# Mutating a minibinder against a DUF934 protein

The target is a DUF934 domain-containing protein from Rhodocyclales, possibly just one domain of it.

Target: MAPLIDQHGLVRSDPWRCIGSAEELDEACKADNQHLILSVSLWQAYGQRLRERDHSVGVWLGPEDEPEQLAPVLASLPIIAVQFTTFTDGRGYSLGRILRERMGYAGEMRAVGDILRDQIYLLHKCGFSSFALRADQSPEEAVAALKDFSWSPLVGRQTGN

Starting binder: QSRHERIVEEAFEEFKQTLTKFKSDDEVMDFFKKFIEEKLQDLLEDEDEDDPDLIFEFMMSLFLLILEHFDLTEEQQDELLDIIFKI

Modelled complex:
Amino acid sequence: MAPLIDQHGLVRSDPWRCIGSAEELDEACKADNQHLILSVSLWQAYGQRLRERDHSVGVWLGPEDEPEQLAPVLASLPIIAVQFTTFTDGRGYSLGRILRERMGYAGEMRAVGDILRDQIYLLHKCGFSSFALRADQSPEEAVAALKDFSWSPLVGRQTGN
Amino acid sequence: QSRHERIVEEAFEEFKQTLTKFKSDDEVMDFFKKFIEEKLQDLLEDEDEDDPDLIFEFMMSLFLLILEHFDLTEEQQDELLDIIFKI
Repeated sequence: MAPLIDQHGLVRSDPWRCIGSAEELDEACKADNQHLILSVSLWQAYGQRLRERDHSVGVWLGPEDEPEQLAPVLASLPIIAVQFTTFTDGRGYSLGRILRERMGYAGEMRAVGDILRDQIYLLHKCGFSSFALRADQSPEEAVAALKDFSWSPLVGRQTGN
Repeated sequence: QSRHERIVEEAFEEFKQTLTKFKSDDEVMDFFKKFIEEKLQDLLEDEDEDDPDLIFEFMMSLFLLILEHFDLTEEQQDELLDIIFKI
């Protein structure tokens, strides 16, 4: 089970399902899954139709996908996932920075794939707000790593001192 | 292995070959900063490779390899990262 971390710590209930094929999409719809993260190609083919049926629809990008494709709909996307093929691949960091800083994306940006707890700080600096770590990563150590720099704006610091 | 990965690994091997000449952590850190700054400057001056997003990707991948192979403090990581984030 891959640990999912956000600004509040370990996420215990995640409604989102990543969908990479038409077969997976059909299964998710039959199961009445309402929160779907589609590959770019599936989003282009089915995304609008699903949103017309009241699904919440996000997009996931691989390292070769061009984020500018999302510009026309960016403000309406509740989540964008970026897939990391290896934890030493800088392309996902660049995608995050482009989406968050250059294009102004304000929604949830999720790092998925080959992600270690040691990268959370760096991913956050590049605009990521949730982190689906590799299954071999300790949830407790990942949450602890987040707390080490959570006195910055990253985790929505307590305001009622 | 992608073309991106191959190019980054070649630069990292060049980095490692040069690094074997140094004996102290201070010398190693000064070399890291100089190497990062020189590679960034070379990429910015190359008009055939003037896409700042590709430059950032390359420099970030190289930095991640350095982090994987060397135990840098958070302060040291931030010093190197500040150079890259100017892109």

All structures and binding effects here were computed rather than measured.

## Helix 4 and its neighbors

The first design combined E57R and F85L. The binder's E57, on helix 4, had rested against target R91 and S94, and its F85, on helix 5, against target K125 and C126. According to the prediction, the variant bound far worse than the running best, the starting binder. R57 kept only R91, L85 kept only K125, and binder H4 left R91. Arginine beside arginine may repel, and leucine covers less surface than phenylalanine.

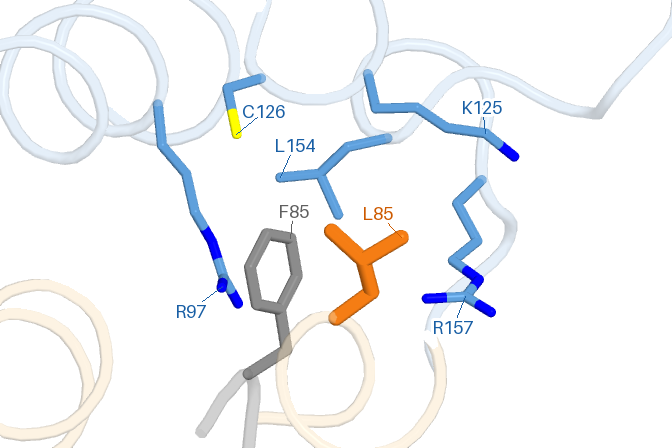
F85L near target R97, K125 and C126, with the old side chain gray, the new one orange and target residues blue. Only one of the repeated predictions is pictured each time, with dashes for its possible hydrogen bonds; the text counts only contacts that most of the models share.

H4F and V8L changed helix 1, where H4 had touched target R91 and V8 had no stable contact. This sequence was predicted to bind more loosely. Neither new residue settled against the target, and binder L65 lost target T88. Histidine may suit R91 better than the nonpolar phenylalanine does.

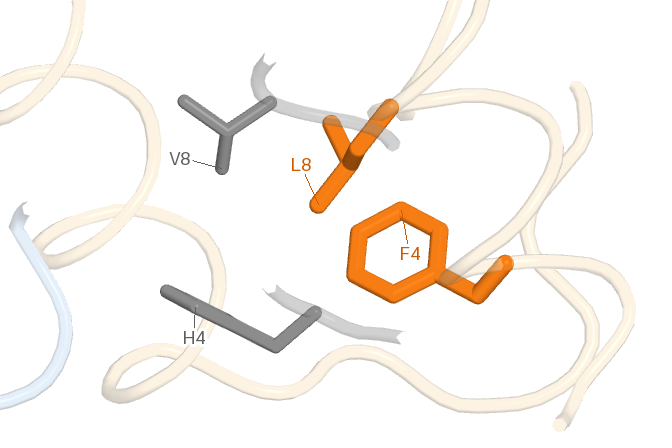
H4F and V8L, with the old binder overlaid on the new pose and no target residue near enough to show.

F56R came with L81I. On helix 4, F56 had nestled against target Y93, S94 and R97; on helix 5, L81 had met target L122 and K125. Under these mutations, predicted affinity fell sharply. No reliable binding arrangement emerged. Replacing an aromatic ring with a positive charge beside R97 seems costly, though L81I may have contributed.

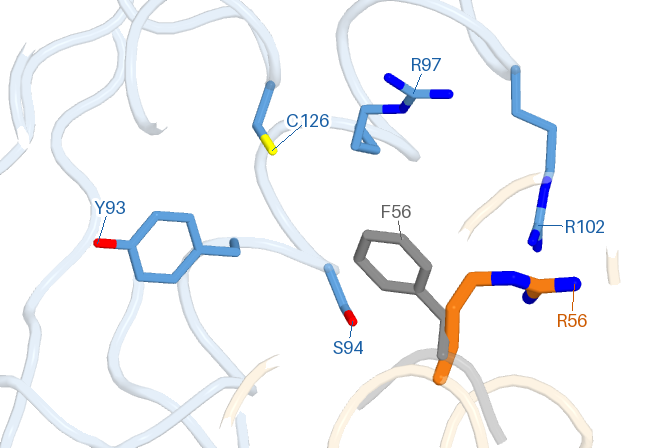
F56R near target Y93, S94 and R97.

D53W and F56S altered adjacent turns of helix 4. D53 had formed a salt bridge with target R102 and touched I98, while lying near the target's like-charged E68; F56 had covered Y93, S94 and R97. Against the running best, the pair likely lost heavily on binding. Its placement was uncertain. Tryptophan cannot form the salt bridge and serine cannot replace a ring's packing, so either could be responsible.

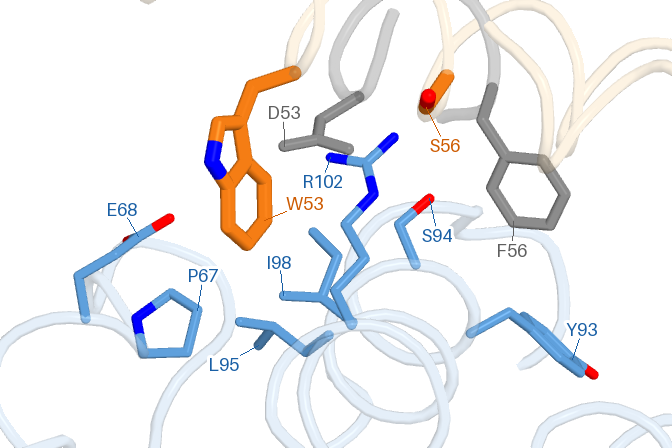
D53W and F56S near target Y93, S94, I98 and R102.

## Around the edges of the interface

S2E changed a loop residue that had grazed target R91, and D78R a helix 5 residue that had hydrogen-bonded to target Y121. The prediction: essentially no change in binding. Neither replacement held a contact, suggesting that the Y121 hydrogen bond was dispensable.

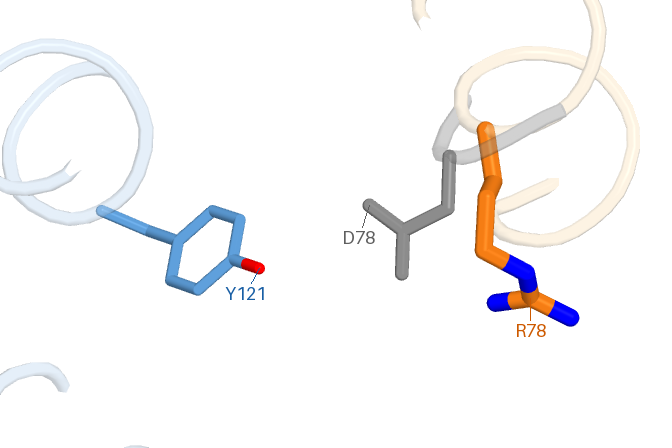
D78R near target Y121.

E57H and F85E replaced the binder residues lying against target R91 and S94, and K125 and C126, respectively. According to the prediction, this variant bound worse than the running best. H57 touched G90 and R91, while E85 gave up the ring's packing and sat near target E101, a possible repulsion. Binder H4 lost R91 and M60 lost G90, and new contacts from binder E74 and D78 to Y121 apparently did not compensate.

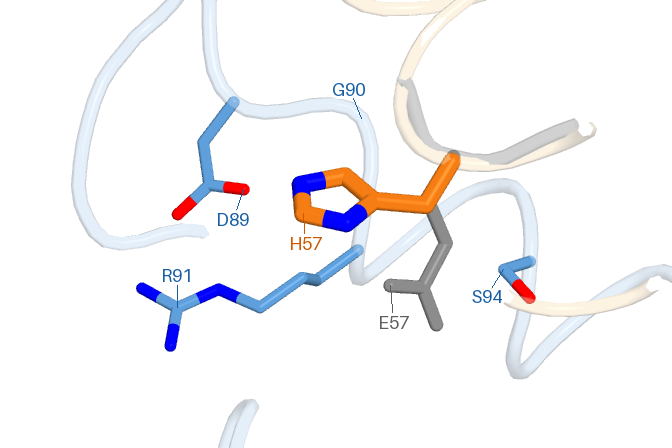
E57H near target G90, R91 and S94.

E5K removed a helix 1 negative charge near target D89, while E68I changed a helix 4 residue resting on target F87 and T88. The sequence bound with about the same predicted tightness. K5 found no lasting partner, I68 kept both loop contacts, and binder F85 picked up target L122. Position 68 may supply packing more than charge, and removing the like-charge pairing brought no evident net gain.

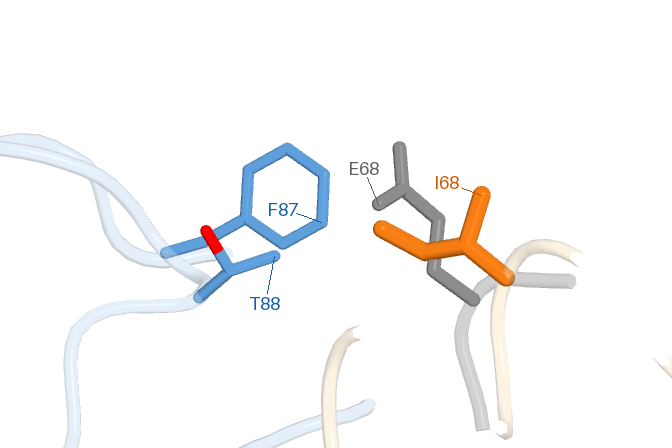
E68I near target F87 and T88.

H4I and E68K changed the binder's contacts with target R91 and with F87 and T88, respectively. Under this pair, computed affinity went down. K68 still met both loop residues, but I4 lost R91 and binder E57 lost S94. That cast suspicion on position 4 again, without clearing the lysine.

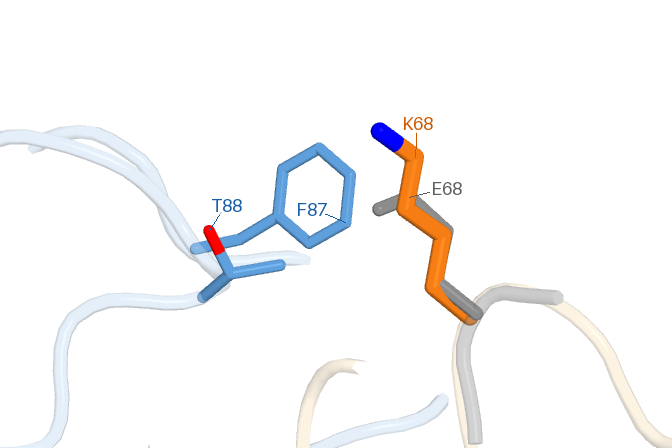
E68K near target F87 and T88.

## The surface from target T88 to R97

E57F was paired with L64Q. E57 had touched target R91 and S94, and L64, further along helix 4, had leaned on T88 and Y93. Against the running best, the design likely lost by a wide margin. It could not be placed with confidence. Glutamine puts a polar group into a hydrophobic contact, and phenylalanine may be too bulky at 57.

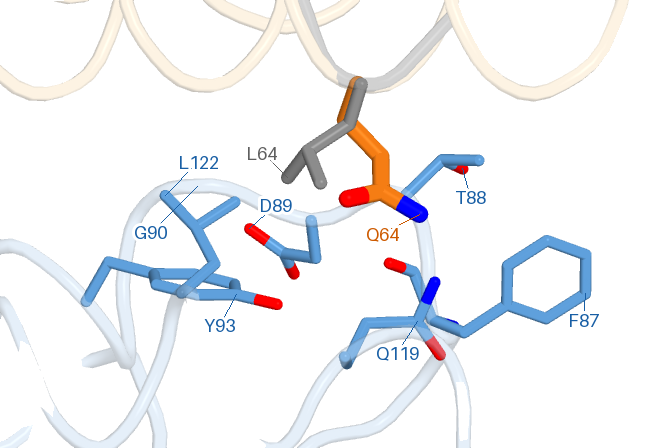
L64Q near target T88 and Y93, with the variant overlaid on the earlier pose.

S2T and H4E changed residues near target R91, which S2 had brushed and H4 had rested against. The prediction: a worse binder. Neither replacement held on to R91, even though glutamate offered the opposite charge; binder E57 gained G90. Since position 2 had tolerated glutamate, losing the histidine seems the likelier cause.

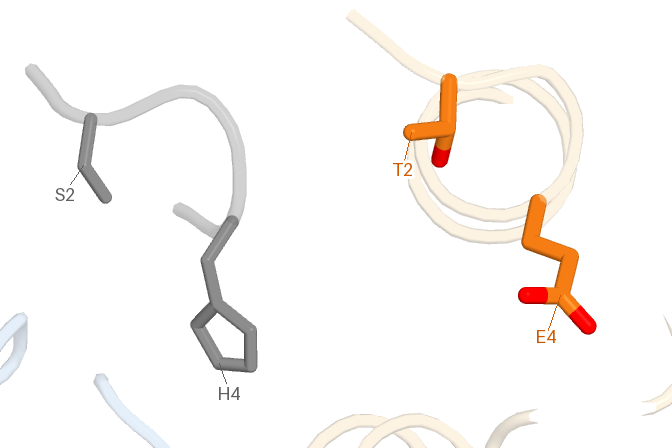
H4E and S2T, with the old binder overlaid on the new pose and no target residue near enough to show.

F56Y and E57Y put tyrosines where the binder had contacted target Y93, S94 and R97, and R91 and S94, respectively. According to the prediction, the variant bound far worse than the running best. No dependable pose was found. F56Y adds only a hydroxyl, but that could crowd a snug site, as could a large ring at 57.

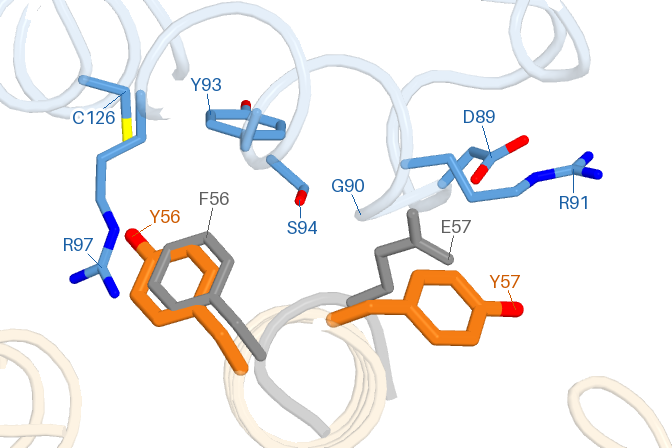
F56Y and E57Y near target R91, Y93, S94 and R97, with the variant overlaid on the earlier pose.

E57R returned with L64K, replacing the binder's contacts with target R91 and S94 and with T88 and Y93. This sequence was expected to bind far more loosely. Its position on the target was unresolved. Arginine may again have repelled R91, while lysine would be costly to bury against Y93.

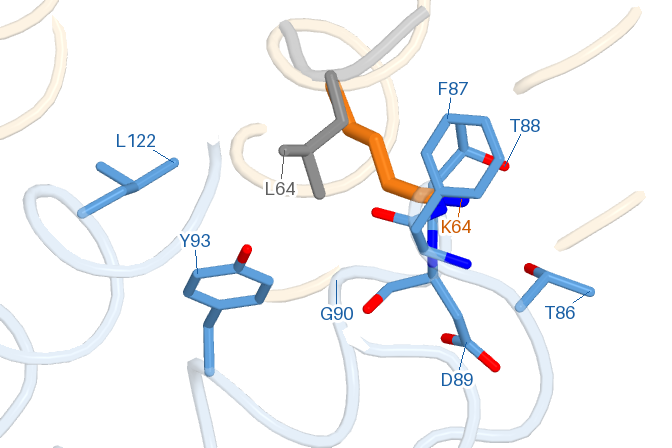
L64K near target T88 and Y93, with the variant overlaid on the earlier pose.

## Helices 2 and 5, and position 57

K33L, on helix 2, and I83V, on helix 5, changed residues with no stable target contact. Under these mutations, predicted affinity went up, and both were carried forward into a new running best. Neither new residue engaged the target, and binder F63 lost target L122, so the contacts do not explain the gain. A change in the binder's own packing is one possibility.

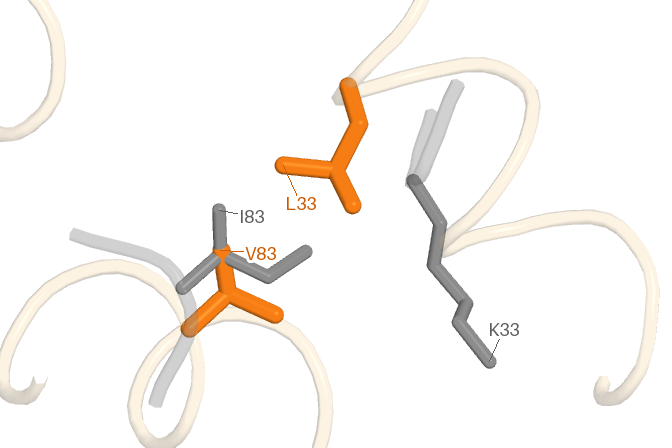
K33L and I83V, with the old binder overlaid on the new pose and no target residue near enough to show.

E74I changed a helix 5 residue with no lasting contact, and I87V a terminal residue that had skimmed target R97. Against the new running best, the pair likely lost on binding. I74 reached target Y121 and D148, and V87 still skimmed R97. Covering D148's charge with a nonpolar group may be unfavorable; in any case, added contact did not mean a better prediction.

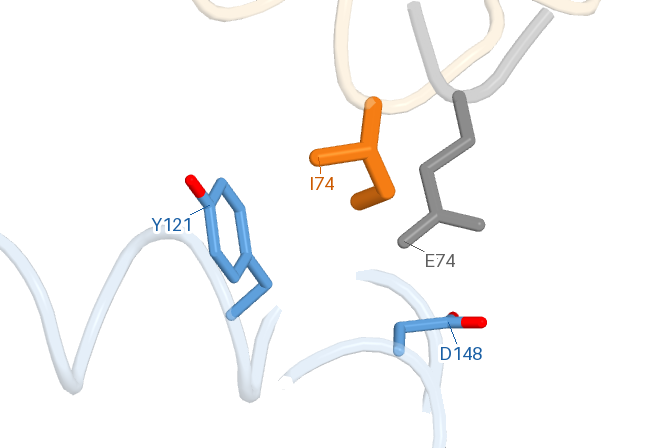
E74I near target Y121 and D148, with the old binder overlaid on the new pose.

E57S shortened the side chain lying against target R91 and S94, and Q77K changed a helix 5 residue with no stable contact. The prediction: a better binder, so both mutations were kept. S57 touched only R91, K77 had no steady partner, and binder D53 gained a backbone hydrogen bond to S94. A small residue may let helix 4 seat more closely, consistent with the losses that accompanied arginine, histidine, phenylalanine and tyrosine at 57. Q77K's share remains unknown.

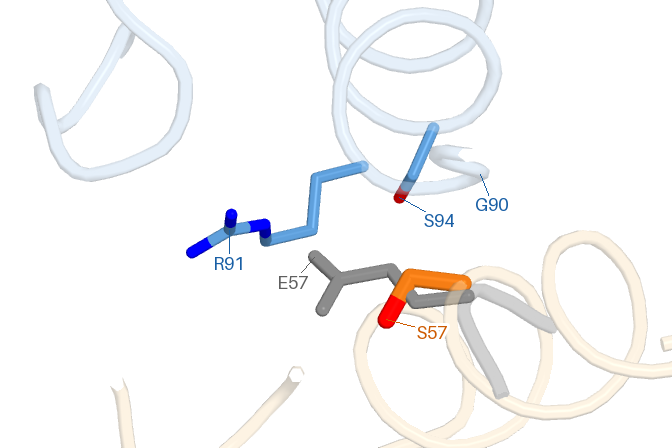
E57S near target G90, R91 and S94.

## What this target wants

The best design carried K33L, E57S, Q77K and I83V. It was predicted to bind far better than the start, with a confidently modelled interface.

Final binder: QSRHERIVEEAFEEFKQTLTKFKSDDEVMDFFLKFIEEKLQDLLEDEDEDDPDLIFSFMMSLFLLILEHFDLTEEQKDELLDVIFKI

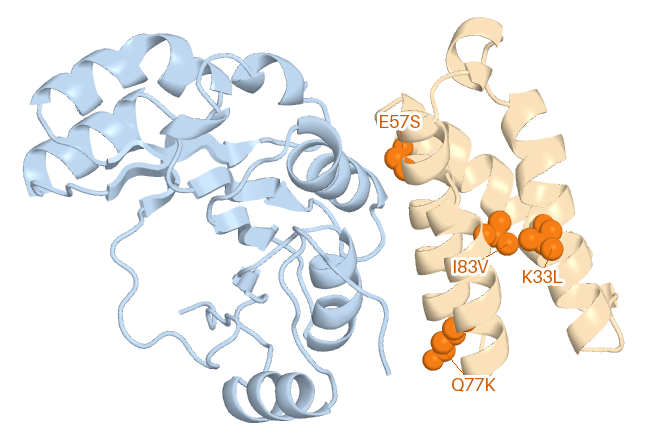
The final complex, with the target pale blue, the binder pale orange and side chains that differ from the start as orange spheres.

Mutations always came in pairs, so individual preferences are inferences. The predictions favor a hydrophobic face on binder helix 4: F56 against target Y93, S94 and R97, M60 against G90, Y93 and L122, L64 against T88 and Y93, and L65 against T88. Polar residues complete it, with D53 pairing with target R102, S61 hydrogen-bonding to the backbone of G90, and a small serine at 57 beside R91.

On either side, they favor keeping binder H4 against target R91, L81 against L122, and the large F85 ring against R97, L122, K125 and C126. Binder positions 2, 5, 68 and 78 appear more forgiving. The predictions argue against replacing H4, F56 or F85, putting polar or charged side chains at 64, or placing bulky or positive ones at 57.